User: A loop glutamate, followed directly by a proline and a glycine, stands out on one face of an acyl carrier protein from Actinomycetes. That protein is the target, and the binder is an antibody Fv.

Target: MSSPPAEERVDRILAIARRILAEPGITADDELTEHGGTSLSIVRIVAETSRTLHLDINPRDLDGTVTVRNLARVATAAA

Starting design: VH: QVQLQESGPGLVAPSQSLSITCTVSGFSLTKAKVNWVRQPPGKGLEWLGMIRSTGTKNYNSALKSRLSISKDNSKSQVFLKMNSLHTDDTARYYCARAVRSALAYWGQGTTVTVSS VL: DIVLTQSPASLSASVGETVTITCRASGNIKNLVAWYQQKQGKSPQLLVYYASRLADGVPSRFSGSGSGTQYSLKINSLQPDDFGSYYCQHIGEISTFGGGTKLEIK

A model of the two together, with the target as the first chain:
């Protein structure tokens, strides 16, 4: 399956984050640590994003603020 | 422990502006959302707005043109400003910290009376 | 914006009874519902979030349920300390409260 187009990435990654954190109330602009996000759970979100959406996220591209919008912004299509 | 305390003017004249300060302790404003809620005497709760840890904001749609929420992370303070006051704005004003988007911690509230 | 209609507006009940308060939403709110108790002269206290998750320290005789547009708070075996007002809230980017339910001792 191919990577989603840029305009769908926020919603697709948000669904993954909500499921992995069991937090249906997360919005794209919430910092994930407010909703129980840890280093481990963020790694799980990145891995699931790669596995199901074919999007690569390099943690060094984040500015220390971890939101779904920022994850979508730095995501790149996998080769 | 988490604490929030509102401080406001008490009595304000109609057409003037309201400013309320919420001083927080036991948590960082860089890691929490804070909401504002009011309650007119003998009536129910009305959500006014919120400010996220990142500084982004949302407001009650009916009141949006008169409301401004801001914060100072280093002072642990959140600010509510409401312009063009009317006597219907008489209420107890609360700030509350959201946990998992629900309002888990509330201040004691401050009463604001709008009267000539 | 979502409008929440609580019913009943007021309710009289005796200690030991079971009561149910309902909250109907104008659209599907996907279980993003919280319930609060407010005793006379006090700040609200969170009871339930995400429709059915009990907040820390809240007795198990309180429970929330529902889906879609219909949500309920149930209080089993009413205690004297349970009398007061109850509010539902839609947890959203734009949030709203229900009109409240006043629970009085019979």
């Amino acid at each position: 399956m191919s990577s989603p187009p840029a305009e769908e990435r926020v919603d697709r990654i948000l669904a993954i984050a909500r499921r992995i954190l069991a937090e249906p109330g997360i919005t794209a602009d919430d910092e994930l640590t407010e909703h129980g996000g840890t280093s481990l759970s963020i790694v799980r979100i990145v891995a699931e994003t790669s596995r199901t959406l074919h999007l690569d996220i390099n943690p060094r591209d984040l500015d220390g603020t971890v939101t779904v919008r920022n994850l979508a912004r730095v995501a790149t299509a996998a080769a | 422990q988490v604490q929030l305390q509102e401080s406001g003017p008490g009595l304000v004249a109609p057409s003037q502006s309201l400013s309320i300060t919420c001083t927080v302790s036991g948590f960082s404003l860089t890691k929490a959302k804070v909401n504002w809620v009011r309650q007119p005497p003998g009536k129910g709760l009305e959500w006014l707005g919120m400010i996220r840890s990142t500084g982004t904001k949302n407001y009650n749609s009916a009141l949006k043109s008169r409301l401004s929420i801001s914060k100072d992370n280093s002072k642990s303070q959140v600010f509510l400003k409401m312009n063009s006051l009317h006597t219907d704005d008489t209420a107890r004003y609360y700030c509350a910290r959201a946990v998992r988007s629900a309002l888990a911690y509330w201040g004691q509230g401050t009463t604001v009376t709008v009267s000539s | 914006d979502i409008v929440l209609t609580q019913s009943p507006a007021s309710l009289s009940a005796s200690v030991g009874e079971t009561v149910t308060i309902t909250c109907r939403a104008s659209g599907n709110i996907k279980n993003l519902v919280a319930w609060y108790q407010q005793k006379q002269g006090k700040s609200p206290q969170l009871l339930v979030y995400y429709a059915s998750r009990l907040a820390d320290g809240v007795p198990s005789r309180f429970s929330g349920s529902g889906s879609g547009t219909q949500y309920s708070l149930k209080i089993n075996s009413l205690q004297p300390d349970d009398f007061g007002s109850y509010y539902c809230q839609h947890i959203g980017e734009i949030s709203t409260f229900g009109g409240g339910t006043k629970l009085e001792i019979k």

How should I read the residue names and results?

Model: Binder residues are labelled heavy or light and numbered sequentially along each chain, and unlabelled residues are the target's. Every structure and outcome here is computed rather than measured. Each trial is compared with the parent sequence, the best design up to that point.

User: Are heavy p.Ala32Leu, heavy p.Ser101Lys and light p.Leu32Phe together a gain, a loss or a wash?

Model: A large predicted loss. In the parent sequence, heavy Ala32 (CDR-H1) grazes Glu34, heavy Ser101 (CDR-H3) skims Gly25 and His35, and light Leu32 (CDR-L1) rests on Pro24. The variant has no reliable bound structure. All three replacements are larger, so crowding is plausible.

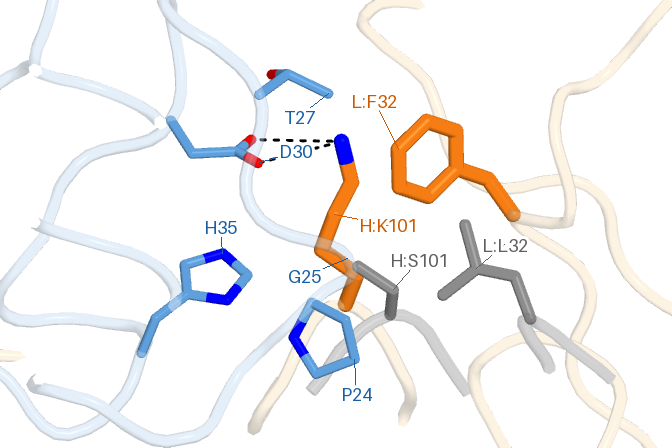
Heavy p.Ser101Lys and light p.Leu32Phe near Pro24, Gly25 and His35, with old side chains gray, new ones orange and target residues blue. These views use one predicted model apiece and draw its polar contacts as dashes; the description keeps to bonds found in a majority of the models.

User: How do heavy p.Ser53Thr, light p.Tyr50Lys and light p.Arg53Asn affect the bound state?

Model: It is predicted to be greatly destabilised, and its geometry becomes uncertain. Heavy Ser53 (CDR-H2) normally hydrogen-bonds to Glu34. In CDR-L2, light Tyr50 lies along Glu23, Pro24 and Gly25 and hydrogen-bonds to Glu23, while light Arg53 bonds to the Ala22 backbone. Lysine suits a glutamate's charge but probably cannot replace the ring's flat surface.

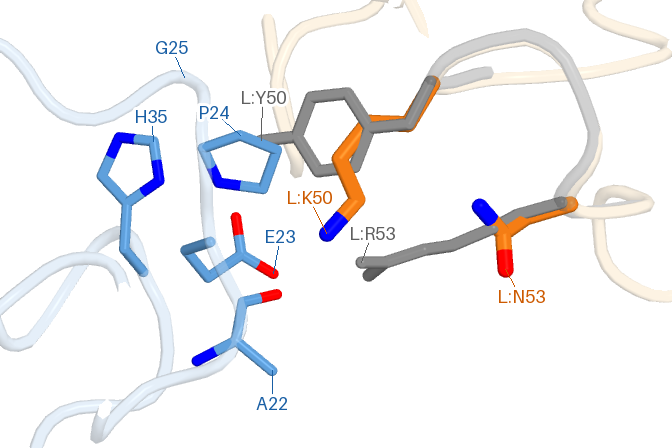
Light p.Tyr50Lys and p.Arg53Asn laid onto the earlier pose, near Ala22, Glu23 and Pro24.

User: What happens to binding when the binder carries light p.Leu32Val?

Model: Predicted binding improves. Leucine touches only Pro24, whereas valine meets both Pro24 and Gly25, and heavy Lys33 gains contact with Glu34. The shorter hydrophobic side chain may let the target loop settle closer. This becomes the parent sequence.

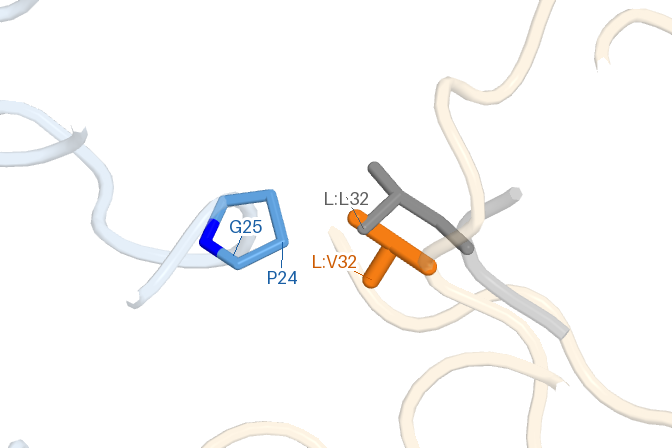
Light p.Leu32Val beside Pro24 and Gly25.

User: Is the effect of heavy p.Arg100Gly, heavy p.Ser101Arg and light p.Arg53Ala on affinity positive, negative or null?

Model: Strongly negative in the prediction, with no dependable placement of the target. Heavy Arg100 (CDR-H3) forms a salt bridge with Glu23 in the parent sequence, and heavy Ser101 and light Arg53 bond to the backbone of Gly25 and Ala22 respectively. An arginine one position along apparently cannot make up for what is removed.

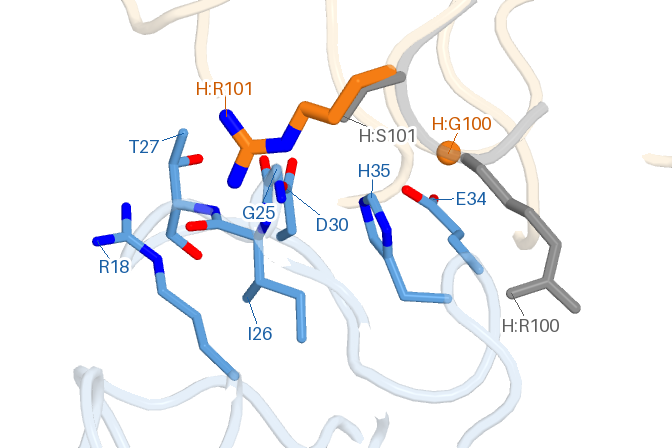
Heavy p.Ser101Arg and p.Arg100Gly laid onto the earlier pose, near Gly25, Glu34 and His35.

User: Do heavy p.Arg100Leu, heavy p.Ser101Leu and light p.Glu93Arg leave binding intact?

Model: No, they severely impair predicted binding, and no convincing complex emerges. Leucine side chains can supply neither the Glu23 salt bridge nor the hydrogen bond to Gly25. Light Glu93 (CDR-L3), which leans on Thr27, also has its charge reversed, so the cause cannot be isolated.

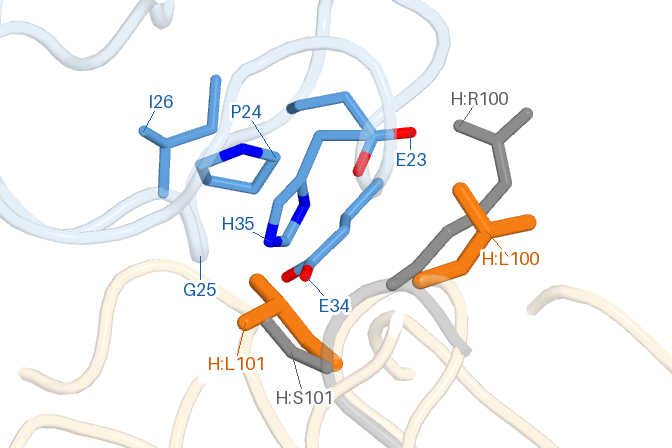
Heavy p.Arg100Leu and p.Ser101Leu laid onto the earlier pose, near Glu23 and Gly25.

User: Gain, loss or wash for heavy p.Arg100Asn, light p.Tyr50Gln and light p.Gly92Val?

Model: A predicted loss. Heavy Asn100 hardly reaches Glu23, and light Gln50 only brushes the loop that tyrosine covers. Light Val92 (CDR-L3) meets Gly25 where glycine merely grazes Thr27, but heavy Ser101 loses its bond to Gly25. Neutral amides seem poor substitutes for a charge and a ring.

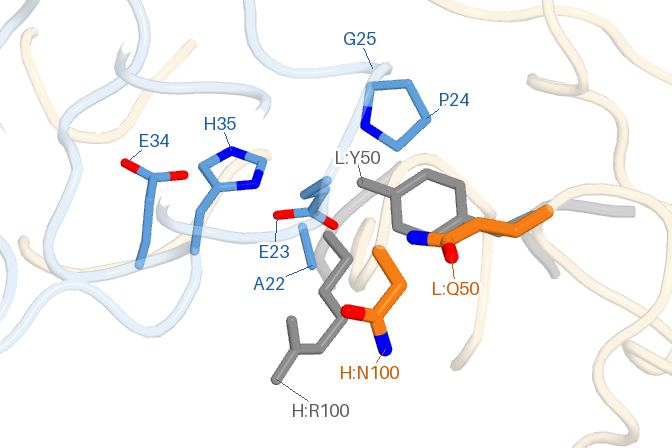
Light p.Tyr50Gln and heavy p.Arg100Asn near Glu23, Pro24 and Gly25.

User: How would you characterise the bound state with heavy p.Ala32Pro, heavy p.Arg52Tyr and light p.Asn31Gly?

Model: It is stabilised in the prediction. Heavy Pro32 sits against Glu34, which alanine scarcely touches. Heavy Tyr52 (CDR-H2) gives up arginine's salt bridge to Asp30, but keeps the hydrogen bond to Thr27 and lies across both Asp29 and Asp30. Light position 31 (CDR-L1) has no lasting contact either way.

Nearby, heavy Lys31 gains a salt bridge to Glu31 and contact with Glu34, while heavy Lys33 loses its hold on Glu34 and His35, and heavy Ser53 its bond to Glu34. Proline may reshape CDR-H1, though no single mutation can be credited. All three enter the parent sequence.

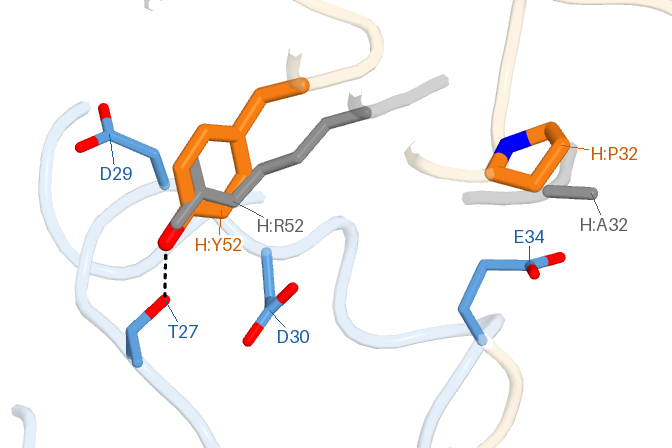
Heavy p.Arg52Tyr and p.Ala32Pro with Thr27, Asp29, Asp30 and Glu34.

User: What becomes of binding with heavy p.Tyr52Ala, p.Thr56Lys and p.Ala104Asp?

Model: Predicted binding deteriorates sharply. Alanine forfeits the Thr27 bond and most of the ring's coverage. Heavy Lys56 (CDR-H2) adds a salt bridge to threonine's contact with Asp29, but approaches the like-charged Arg69. Heavy Asp104 (CDR-H3) stays off the target, yet might distract neighbouring arginines: salt bridges vanish from heavy Arg97 to Glu34, and from heavy Arg100 and light Arg53 to Glu23.

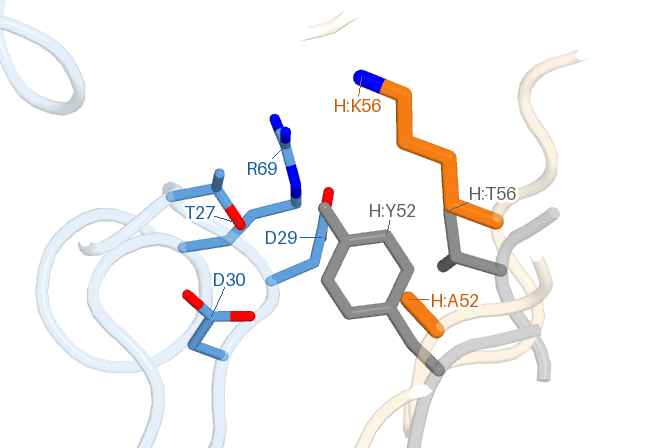
Heavy p.Tyr52Ala and p.Thr56Lys with Thr27, Asp29, Asp30 and Arg69.

User: Are heavy p.Tyr52Phe, heavy p.Ser53Tyr and light p.Tyr50Phe positive, negative or null for affinity?

Model: Heavily negative, as modelled, and the binding mode is unresolved. Both phenylalanines lack the hydroxyl of tyrosines that hydrogen-bond to the target, heavy Tyr52 to Thr27 and light Tyr50 to Glu23 and the Gly25 backbone. Those hydroxyls may matter, although the new bulk at heavy position 53, beside Glu31, could also be responsible.

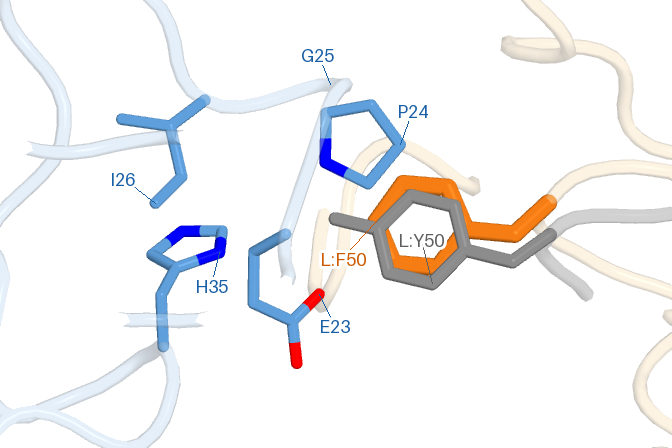
Light p.Tyr50Phe near Glu23, Pro24 and Gly25.

User: Does binding survive heavy p.Pro32Ile, light p.Tyr50Val and light p.Arg53His?

Model: It is predicted to be badly impaired. Light Val50 retains only Pro24, and light His53 loses arginine's bond to Ala22 and salt bridge to Glu23, probably for lack of reach and charge. Heavy Ile32 just skims Glu34, heavy Lys31 lets go of Glu31, and light Glu93 ends up near the like-charged Asp29.

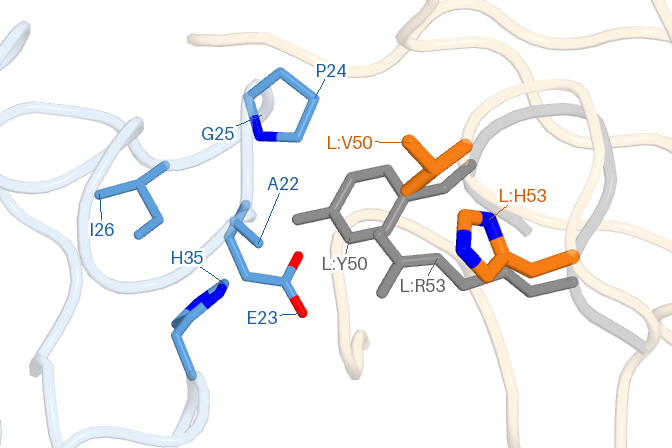
Light p.Tyr50Val and p.Arg53His near Ala22, Glu23 and Pro24.

User: Quick check on heavy p.Pro32Phe, light p.Tyr50Thr and light p.Gly92Asp: gain, loss or wash?

Model: A large computed loss. Light Thr50 has a hydroxyl but appears too short to use it, and keeps only Pro24. Light Asp92 makes marginal contact with Arg18 and Thr27. Heavy Phe32 still meets Glu34, but heavy Lys31 no longer rests on Glu31 or Glu34, and heavy Arg97 loses its salt bridge.

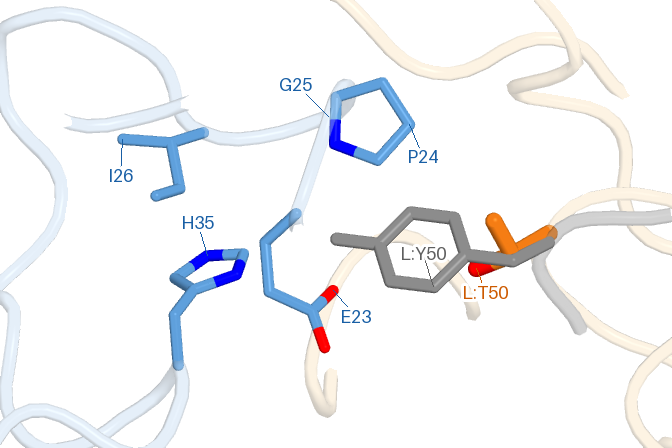
Light p.Tyr50Thr near Glu23, Pro24 and Gly25.

User: What is the impact of heavy p.Pro32Leu, p.Tyr52Asn and p.Arg100Lys on the bound state?

Model: The modelled complex is strongly destabilised. Heavy Leu32 leaves Glu34, and heavy Asn52 loses Thr27 and hardly reaches the aspartates. Heavy Lys100 preserves the Glu23 salt bridge without arginine's close packing. Heavy Thr56 releases Asp29 and heavy Lys31 releases Glu31, which fits the idea that proline helps position that lysine.

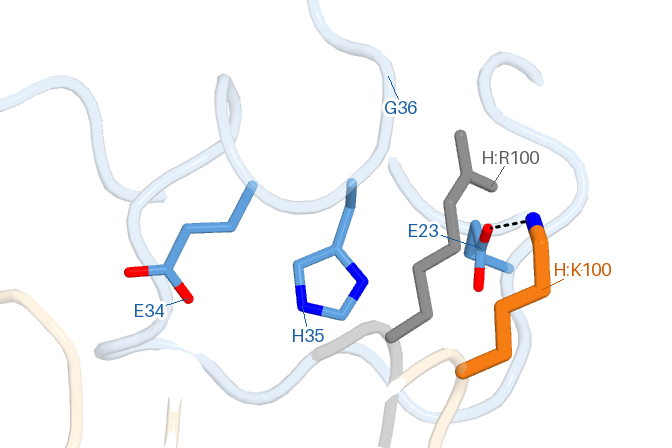
Heavy p.Arg100Lys with Glu23, Glu34 and His35.

User: How does binding respond to heavy p.Lys57Thr, p.Ser101Ala and p.Leu103Pro?

Model: Predicted binding improves. Heavy Ala101 trades serine's hydrogen bond to the Gly25 backbone for snug contact with that glycine. Heavy Arg100 gains contact with His35, while light Tyr50 loses its own Gly25 bond. Heavy positions 57 (CDR-H2) and 103 (CDR-H3) have no steady contact before or after, so any contribution is presumably indirect, perhaps through proline stiffening the loop. The three mutations are carried into the parent sequence.

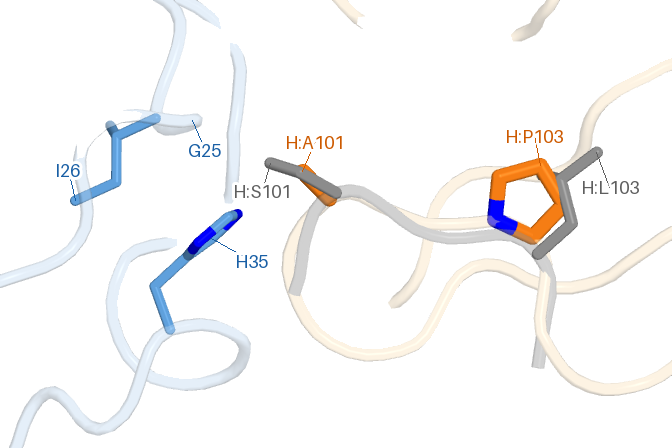
Heavy p.Ser101Ala and p.Leu103Pro with Gly25, Ile26 and His35.

User: Which way does affinity move with heavy p.Lys31Gln, p.Ser53Thr and p.Ala101Val?

Model: The predicted effect is strongly negative. Uncharged heavy Gln31 loses the Glu31 salt bridge, and heavy Thr53 grazes Glu31 just as serine does. Heavy Val101 reaches Ile26 as well as Gly25, but its bulk may shift the fit. Light Tyr50 swaps a bond to His35 for one to Gly25, light Arg53 loses its Glu23 salt bridge, and heavy Pro32 comes off Glu34.

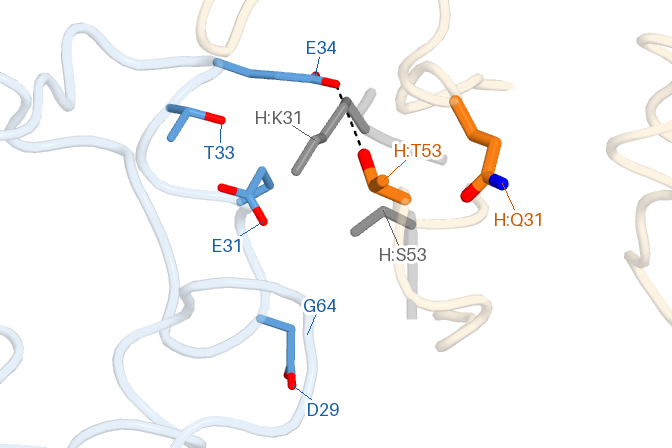
Heavy p.Lys31Gln and p.Ser53Thr near Glu31, Thr33 and Glu34.

User: Is binding intact after heavy p.Lys33Asn, heavy p.Tyr52Leu and light p.Glu93Val?

Model: No, it is expected to suffer greatly, and the target cannot be placed with confidence. Asparagine lacks the charge for the salt bridge from heavy Lys33 (CDR-H1) to Asp30, and leucine cannot make tyrosine's hydrogen bond to Thr27. Light Glu93 also touches Thr27, so the mutations converge on one short stretch.

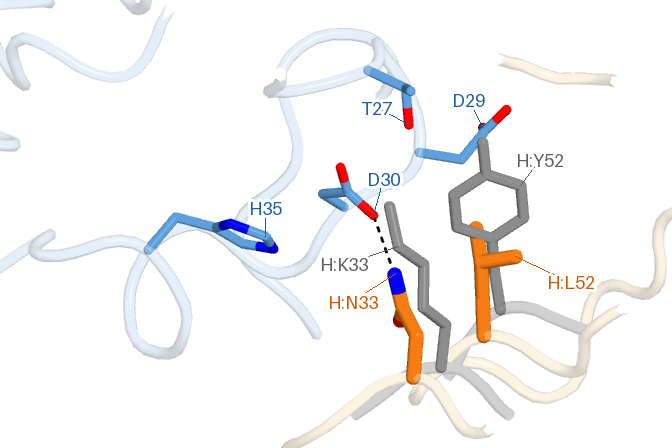
Heavy p.Tyr52Leu and p.Lys33Asn near Thr27, Asp29 and Asp30.

User: Do heavy p.Lys31Arg, p.Lys33Gly and p.Thr56Tyr amount to a gain, a loss or a wash?

Model: A large predicted loss, without a trustworthy bound structure. Arginine keeps the charge facing Glu31, but glycine removes the side chain paired with Asp30, and tyrosine adds bulk where threonine meets Asp29. The missing salt bridge is a plausible cause, though it is not tested alone.

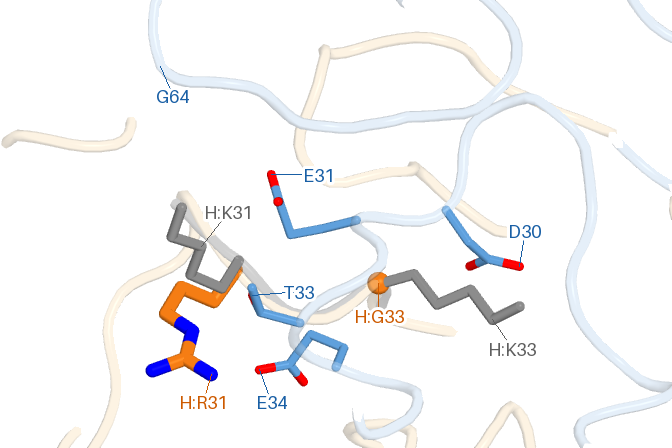
Heavy p.Lys31Arg and p.Lys33Gly laid onto the earlier pose, near Asp30, Glu31 and Glu34.

User: How does the bound state fare with heavy p.Thr54Ala, light p.Tyr50Leu and light p.Glu93Phe?

Model: It is predicted to be much less stable, with no clear arrangement. Heavy Thr54 (CDR-H2) only skirts Asp29, Thr65 and Thr67, so it has little contact to lose. Light Leu50 cannot offer tyrosine's hydrogen bonds to Glu23 and His35, and light Phe93 may crowd Thr27.

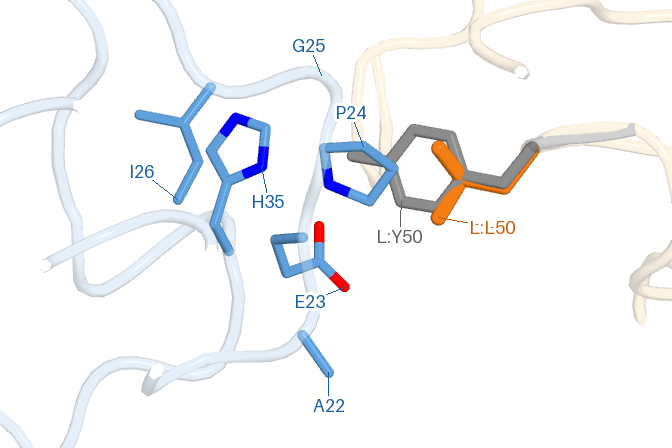
Light p.Tyr50Leu laid onto the earlier pose, near Glu23, Pro24 and His35.

User: What happens to binding with heavy p.Tyr52Val, heavy p.Ser53Ala and light p.Tyr50Val?

Model: Predicted binding deteriorates steeply, leaving the complex ill defined. Heavy Ser53 is only faintly in touch with Glu31, so the valines are likelier causes. They remove the rings and hydroxyls that engage Glu23 to Gly25 on one side and Thr27, Asp29 and Asp30 on the other.

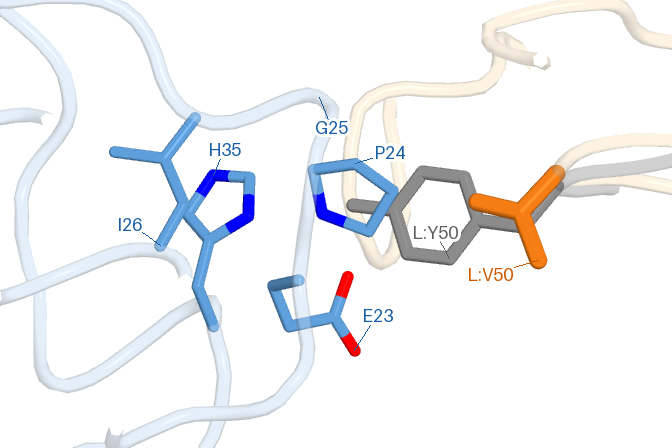
Light p.Tyr50Val near Glu23, Pro24, Gly25 and His35.

User: Which design comes out best overall?

Model: The one combining light p.Asn31Gly and p.Leu32Val with heavy p.Ala32Pro, p.Arg52Tyr, p.Lys57Thr, p.Ser101Ala and p.Leu103Pro. It is predicted to bind far better than the starting design, with a confidently modelled interface.

Final design: VH: QVQLQESGPGLVAPSQSLSITCTVSGFSLTKPKVNWVRQPPGKGLEWLGMIYSTGTTNYNSALKSRLSISKDNSKSQVFLKMNSLHTDDTARYYCARAVRAAPAYWGQGTTVTVSS VL: DIVLTQSPASLSASVGETVTITCRASGNIKGVVAWYQQKQGKSPQLLVYYASRLADGVPSRFSGSGSGTQYSLKINSLQPDDFGSYYCQHIGEISTFGGGTKLEIK

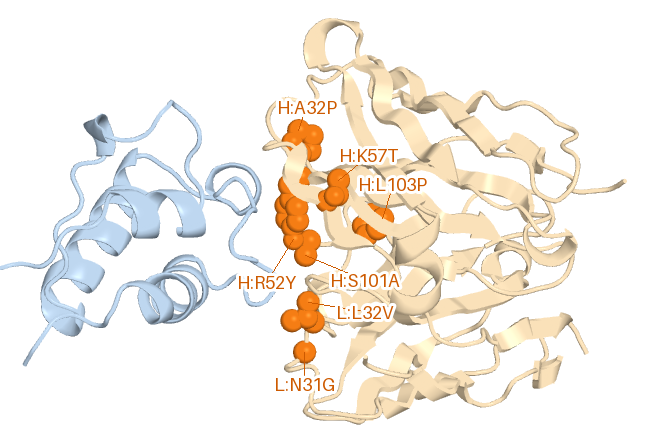
The whole final complex, with the target pale blue, the binder pale orange and side chains that differ from the start as orange spheres.

User: What does this target want from a binder?

Model: The predictions favor positive side chains facing its acidic residues: heavy Arg100 and light Arg53 at Glu23, heavy Lys33 at Asp30, heavy Lys31 at Glu31, and heavy Arg97 at the helical Glu34. They also favor two tyrosines that both cover surface and form hydrogen bonds, light Tyr50 along Glu23 to Gly25 and heavy Tyr52 across Thr27, Asp29 and Asp30.

Close to the target, they favor compact residues: light Val32 at Pro24 and Gly25, heavy Ala101 at Gly25, and heavy Pro32 at Glu34. Heavy Thr56 at Asp29 and light Glu93 at Thr27 complete the rim.

They argue against replacing either tyrosine, removing those positive charges, enlarging heavy position 101, or placing a positive charge near Arg69. Only light p.Leu32Val is tested alone, so the other preferences are inferences from grouped mutations.